Scientist: The target is an M67 family metallopeptidase from Chloroflexota. Its site spans helices and loops, mixing hydrophobic and charged side chains.

Target sequence: MFSINNEHKQEIISHALEENPNECCGILVGKDGVVDKVRRMTNTAASPYRYDMDPSELMNILDSEYENSENELVAIYHSHTHSEAYPSDTDVRLAPTSFFPDAFYILVSLLDKDNPDVRSFRIEDGIVKEEELGID

Starting minibinder: SHPSKEEAIEIYANAAVEVMVRHGISRKKAEEVRDEVLRGAKKYDLLPEEAAQHLRFLYVRVAFEKGKTADDVEALSDEGAALYMKRLAEQ

Predicted structure:
């Protein structure tokens, strides 16, 4: 089961809007699939069309979250600046090579910046399965 | 002076072995990481920058397994990129 609260959703949206026109990225951490925090990350690609995570930043966040809260990775998120909140062909192709191939993938679309769309997925062997994003 | 994408990925992945060994990771483990990068690059027809991102994620995984720090991950990334550039210039 995967759920976030409205504050988590708004934090992801705020991050995406602040980084626009570049894509943003980050992670959600928690326990047993229950999200505790949204952690913003730097998109080192600095691009409106793709994202890259900084590996030392990722390690620092994961160490700190585990040490302070026993939190683990639950989801990875990134934004699409000019497309729908659905994994691109590139997102699907690259999912097996990510740090977190088994994580939930959250996508934010800024096609409508006044009403950003947020959707979540699993990507397994090139198959996209939309997961219901529970809002608590 | 312009290697193919496959040659560039091989240079990058092999440089990573030497850098990981320099940081105290066993050669066996370093070669397993290299082989994972090379398999992924072939299977998914990756560009060099995509394979580099895969390797950067594998550095984090290895660091957790070996009790290394985020500074170690940054050093692996920086030294790997530097050794790659040096070897690329030698082509």
């Amino acid at each position: 089961m995967f759920s976030i609260n409205n504050e988590h959703k708004q934090e992801i949206i705020s991050h995406a809007l602040e980084e626009n026109p570049n894509e943003c990225c980050g992670i959600l951490v928690g326990k047993d699939g229950v999200v505790d925090k949204v952690r913003r990350m730097t998109n080192t690609a600095a691009s409106p069309y793709r994202y890259d995570m900084d590996p030392s930043e990722l390690m620092n966040i994961l160490d700190s979250e585990y040490e302070n809260s026993e939190n683990e990775l639950v989801a990875i998120y990134h934004s699409h600046t000019h497309s729908e909140a659905y994994p691109s062909d590139t997102d699907v192709r690259l999912a097996p090579t990510s740090f977190f191939p088994d994580a939930f993938y959250i996508l934010v679309s800024l096609l409508d910046k006044d009403n950003p769309d947020v959707r979540s997925f699993r990507i397994e062997d090139g198959i996209v399965k939309e997961e219901e994003l529970g809002i608590d | 002076s312009h290697p193919s994408k496959e040659e560039a990925i091989e240079i990058y992945a092999n440089a990573a072995v030497e850098v990981m060994v320099r940081h105290g990771i066993s050669r066996k483990k370093a070669e397993e990481v290299r082989d994972e990068v090379l398999r992924g690059a072939k299977k998914y027809d990756l560009l060099p920058e995509e394979a580099a991102q895969h390797l950067r994620f594998l550095y984090v995984r290895v660091a957790f397994e070996k009790g290394k720090t985020a500074d170690d991950v940054e050093a692996l990334s920086d030294e790997g990129a530097a050794l790659y550039m040096k070897r690329l210039a030698e082509q």

Colleague: The structures and binding effects are all predictions, so experiments might show something different. Each variant builds on the template, the best design so far.

Scientist: What does E to R at position 50 do?

Colleague: It is predicted to diminish binding sharply. In binder helix 3, E50 forms a salt bridge with target R93 and touches target L94. Arginine probably repels R93, though the variant has no reliable pose to inspect.

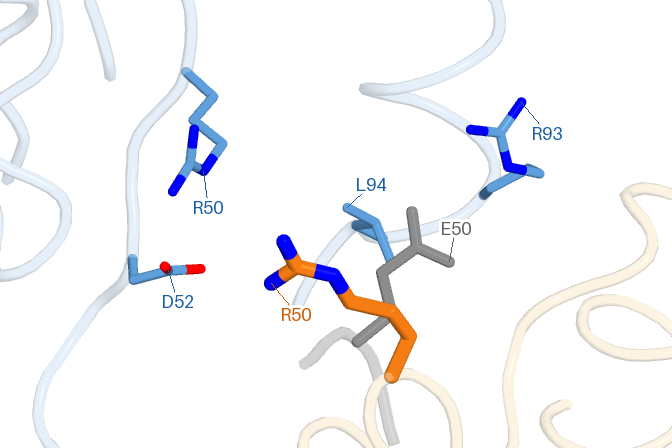
E to R at position 50, with the old side chain gray, the new orange, and target R50, D52, R93 and L94 blue. Only one of the repeated predictions is pictured each time, with dashes for its possible hydrogen bonds; the description keeps to bonds found in a majority of the models.

Scientist: And A to G at position 63?

Colleague: Predicted affinity decreases. This helix 3 alanine rests against target M59, which glycine hardly reaches. Losing the methyl group likely costs both packing and helix stability.

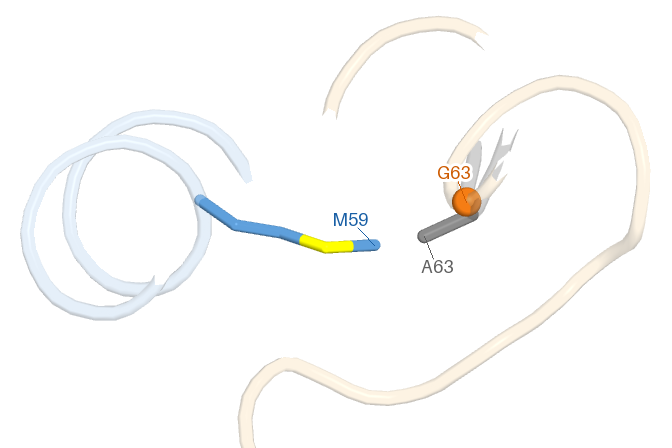
A to G at position 63, beside target M59.

Scientist: What about R to M at position 56 with F to I at position 57?

Colleague: The pair is expected to hurt. In helix 3, either residue at 56 contacts target P55. Binder F57 lies against target M53, L58, S98 and F99, whereas the smaller isoleucine retains only F99. That suggests lost packing, but the replacements aren't separated here.

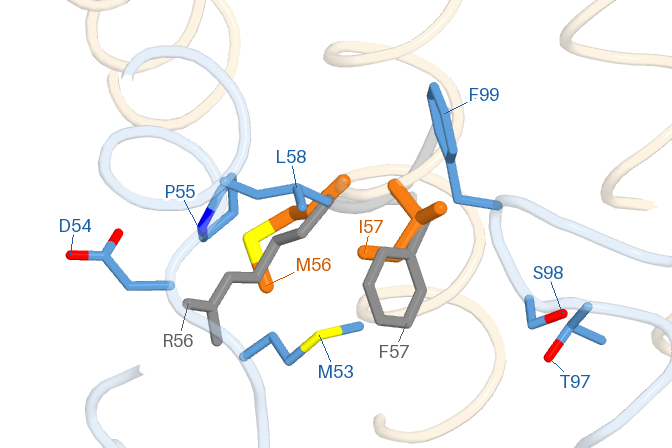
R to M at position 56 and F to I at position 57, near target M53, P55, L58 and F99.

Scientist: E to R at position 50, together with A to N at position 63?

Colleague: This variant is expected to be a much weaker binder, so the starting design remains the template. It cannot be placed reliably on the target. The charge reversal near target R93 could suffice, leaving asparagine's effect near target M59 unknown.

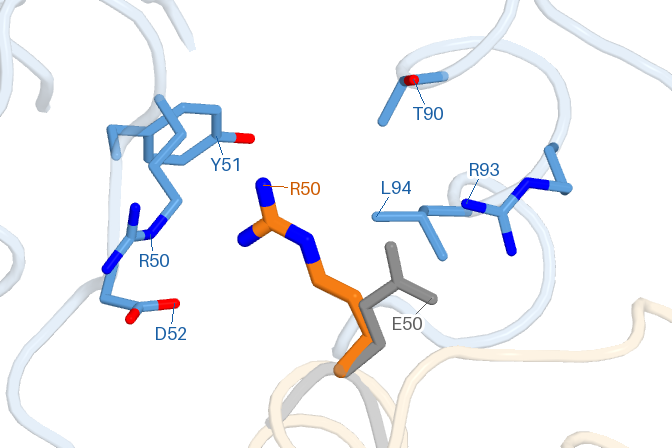
E to R at position 50, overlaid on the earlier pose near target R50, R93 and L94.

Scientist: How about G to M at position 40?

Colleague: It is predicted to boost binding and becomes the template. Glycine in helix 2 makes no lasting contact, while methionine reaches target P96 and T97, plausibly filling a gap. Binder L46 also gains contact with T97, and binder H54 and R61 hydrogen-bond to the target backbone at T97 and F99, respectively.

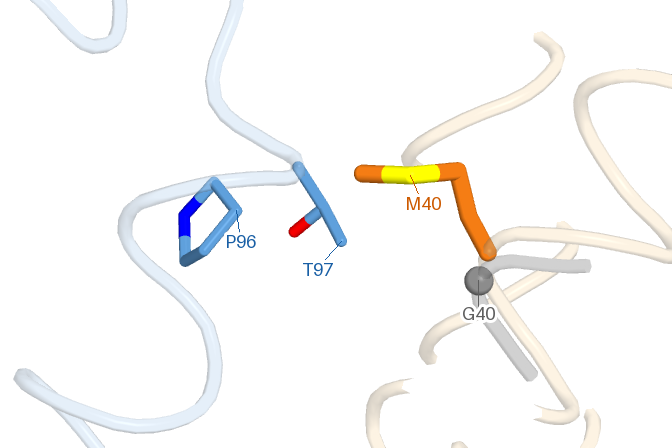
G to M at position 40, beside target P96 and T97.

Scientist: E to K at position 74?

Colleague: Predicted affinity increases, and the lysine is kept. Either side chain at this helix 4 position only grazes target S56, so the contacts don't explain the gain.

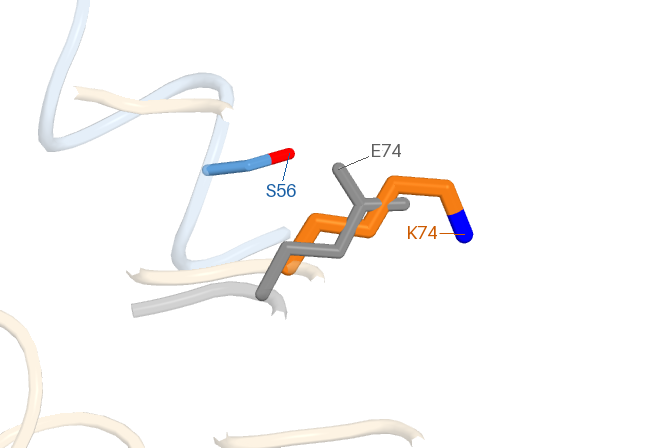
E to K at position 74, near target S56.

Scientist: What happens with M to H at position 40?

Colleague: It is expected to reduce affinity greatly, so methionine stays. Histidine trades packing against target P96 and T97 for a hydrogen bond to target R93's backbone. Binder Y44, L46 and Q53 lose contacts too, although binder K43 gains a salt bridge with target D125. The polar gains apparently cannot replace the packing.

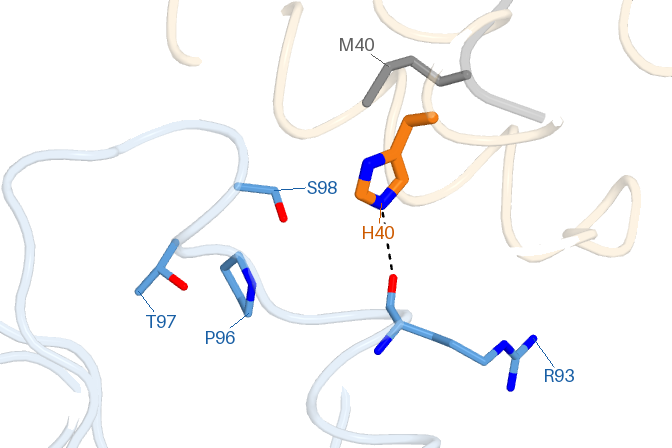
M to H at position 40, near target R93, P96, T97 and S98.

Scientist: And R to M at position 56 alone?

Colleague: Predicted affinity is about the same, and the template stands. Contact with target P55 persists, binder Q53 leaves target D52, and binder D45's backbone bonds to target R93. This points to losing F57 as the earlier pair's problem, though the template has since changed.

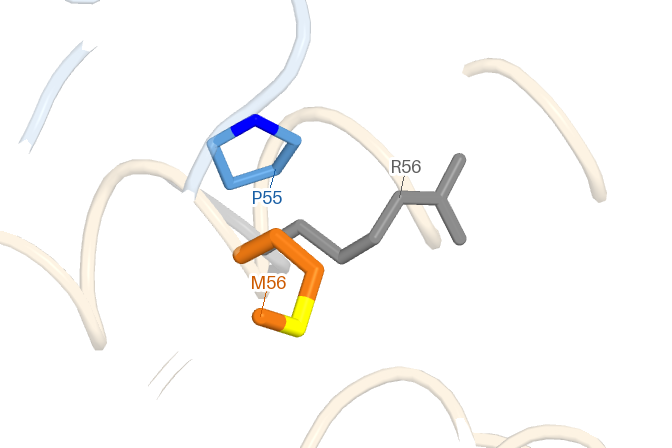
R to M at position 56, beside target P55.

Scientist: V to A at position 37, with G to A at position 80?

Colleague: Together they are expected to help, and both carry forward. These positions, in helices 2 and 4, make no persistent target contact before or after. Binder R56 gains a salt bridge with target D52, while target T97 loses its contact with binder M40 and hydrogen bond with binder H54. Alanine may steady the helices, but neither replacement can be credited alone.

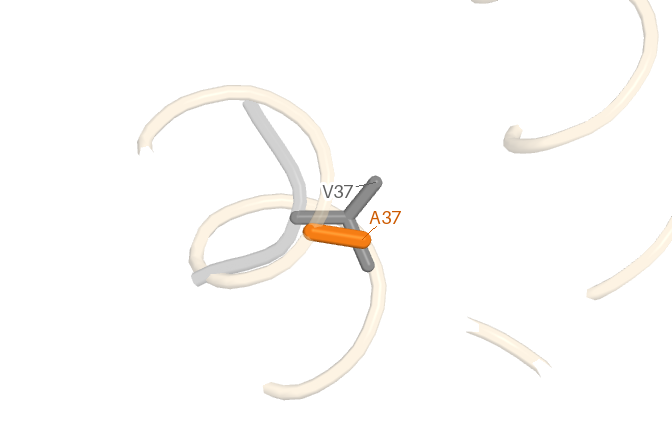
V to A at position 37, with no target residue close enough to show.

Scientist: What about K to Y at position 68?

Colleague: Predicted affinity decreases steeply, so lysine stays. Either residue in this binder loop merely brushes target M59. The salt bridge from binder R56 to target D52 disappears, but the contacts don't clearly explain so large a drop.

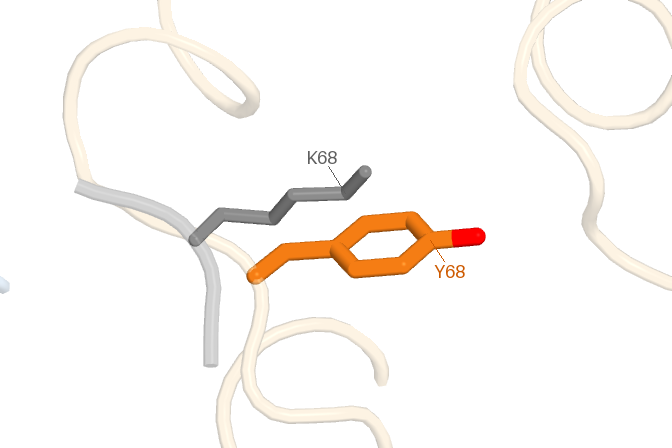
K to Y at position 68, with no target residue close enough to show.

Scientist: E to Y at position 50, plus F to Y at position 64?

Colleague: Binding is expected to stay about level, and neither is adopted. Binder Y50 gives up the salt bridge with target R93 and lies against target R50, T90 and L94. In helix 3, Y64 keeps phenylalanine's contacts with target M59, L62 and Y66, adding a hydrogen bond to target E67. Gains and losses may cancel.

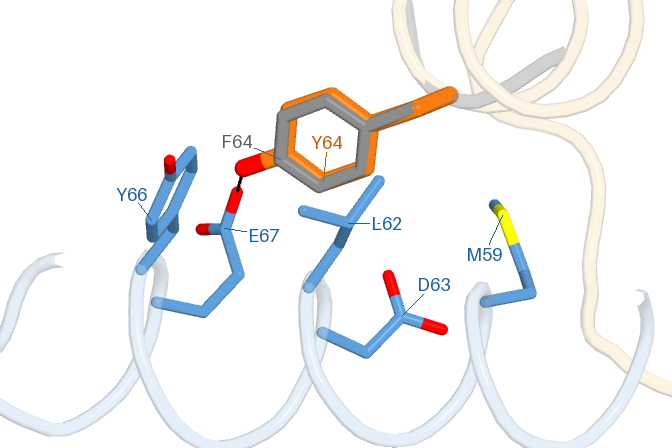
F to Y at position 64, near target M59, L62, Y66 and E67.

Scientist: R to K at position 61?

Colleague: Predicted affinity hardly changes, so arginine remains. From helix 3, both residues lie against target F99 and hydrogen-bond to its backbone, suggesting that either long, positive side chain serves.

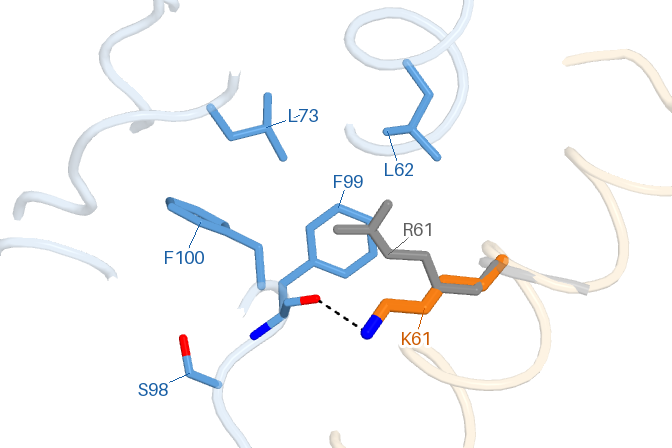
R to K at position 61, near target S98, F99 and F100.

Scientist: How does S to T at position 77 fare?

Colleague: It is expected to be neutral and isn't kept. Threonine's extra methyl brings this helix 4 residue from a glancing touch into fuller contact with target P55. Binder R56 loses its salt bridge here too, so that loss alone seems a poor explanation for the result at position 68.

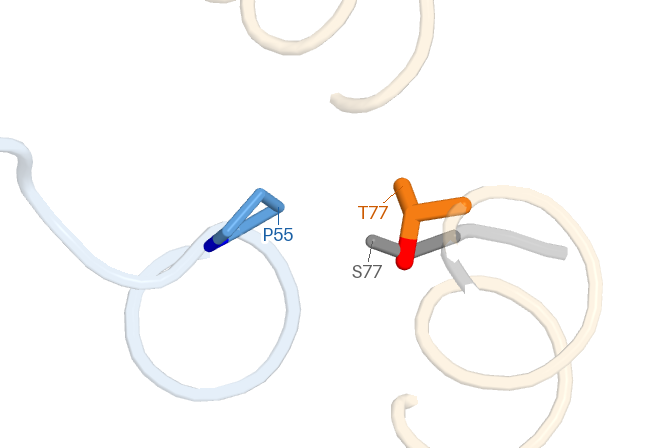
S to T at position 77, beside target P55.

Scientist: L to K at position 46?

Colleague: It is predicted to diminish binding substantially, so leucine stays. Both residues contact target T97 from a binder loop, and lysine adds a hydrogen bond to it. The cost may come from partly burying a positive charge near target R93.

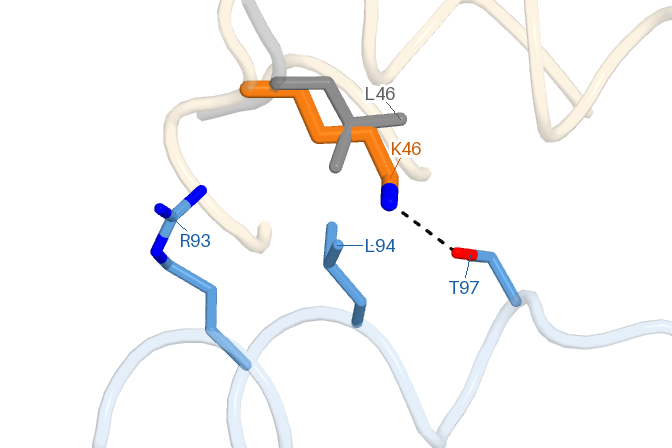
L to K at position 46, near target R93, L94 and T97.

Scientist: And D to L at position 45?

Colleague: Predicted binding is essentially unchanged, as is the template. This loop residue hydrogen-bonds to target R93 through its own backbone, which leucine does too.

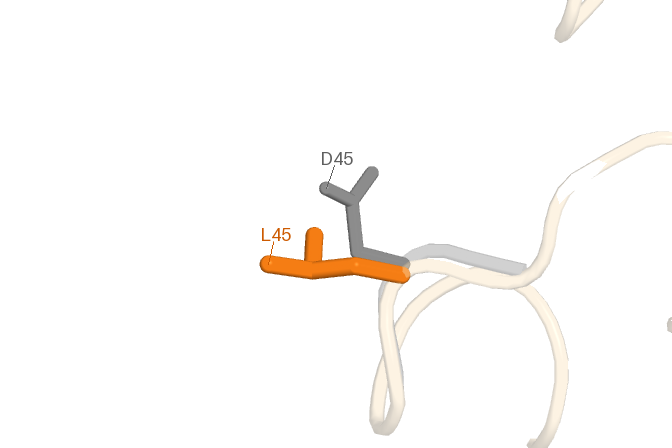
D to L at position 45, with no target residue close enough to show.

Scientist: R to P at position 56, with R to Q at position 61?

Colleague: The pair is expected to hurt badly and is dropped. The arginines engage target D52, P55 and F99, while the variant yields no dependable pose. Proline probably disrupts helix 3, but glutamine's share is unknown.

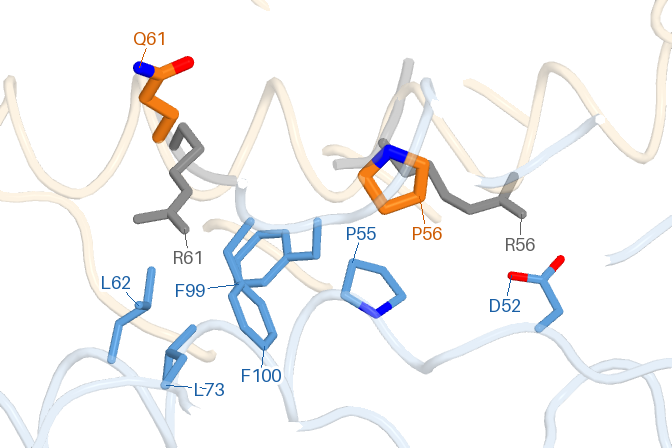
R to P at position 56 and R to Q at position 61, overlaid on the earlier pose near target D52, P55 and F99.

Scientist: Which design is best overall?

Colleague: The one combining G to M at position 40, E to K at position 74, V to A at position 37 and G to A at position 80. It is expected to be a much stronger binder than the start, with a confidently modelled interface.

Its sequence: SHPSKEEAIEIYANAAVEVMVRHGISRKKAEEVRDEALRMAKKYDLLPEEAAQHLRFLYVRVAFEKGKTADDVKALSDEAAALYMKRLAEQ

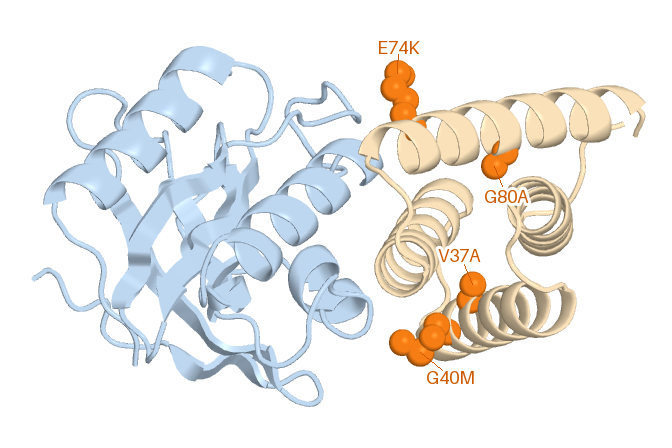
The final complex, with the target pale blue, the binder pale orange and the replaced side chains as orange spheres.

Scientist: So what does this target want from a binder?

Colleague: The predictions favor a hydrophobic face: aromatic F57 and F64 with compact V60, A70 and V73, covering the target's patch around P55, M59, L62 and F99. They also favor binder M40, Y44 and L46 packed against target P96 and T97. Binder E50, R56 and R61 add polar links to target R93, D52 and F99's backbone, though each tolerates some replacement. Lysine at binder position 74 and the alanine pair at 37 and 80 are favored for less clear reasons.

On the binder, the predictions argue against positive charge at 46 or 50, histidine at 40, glycine at 63 and tyrosine at 68, and probably against shrinking F57 or putting proline in helix 3.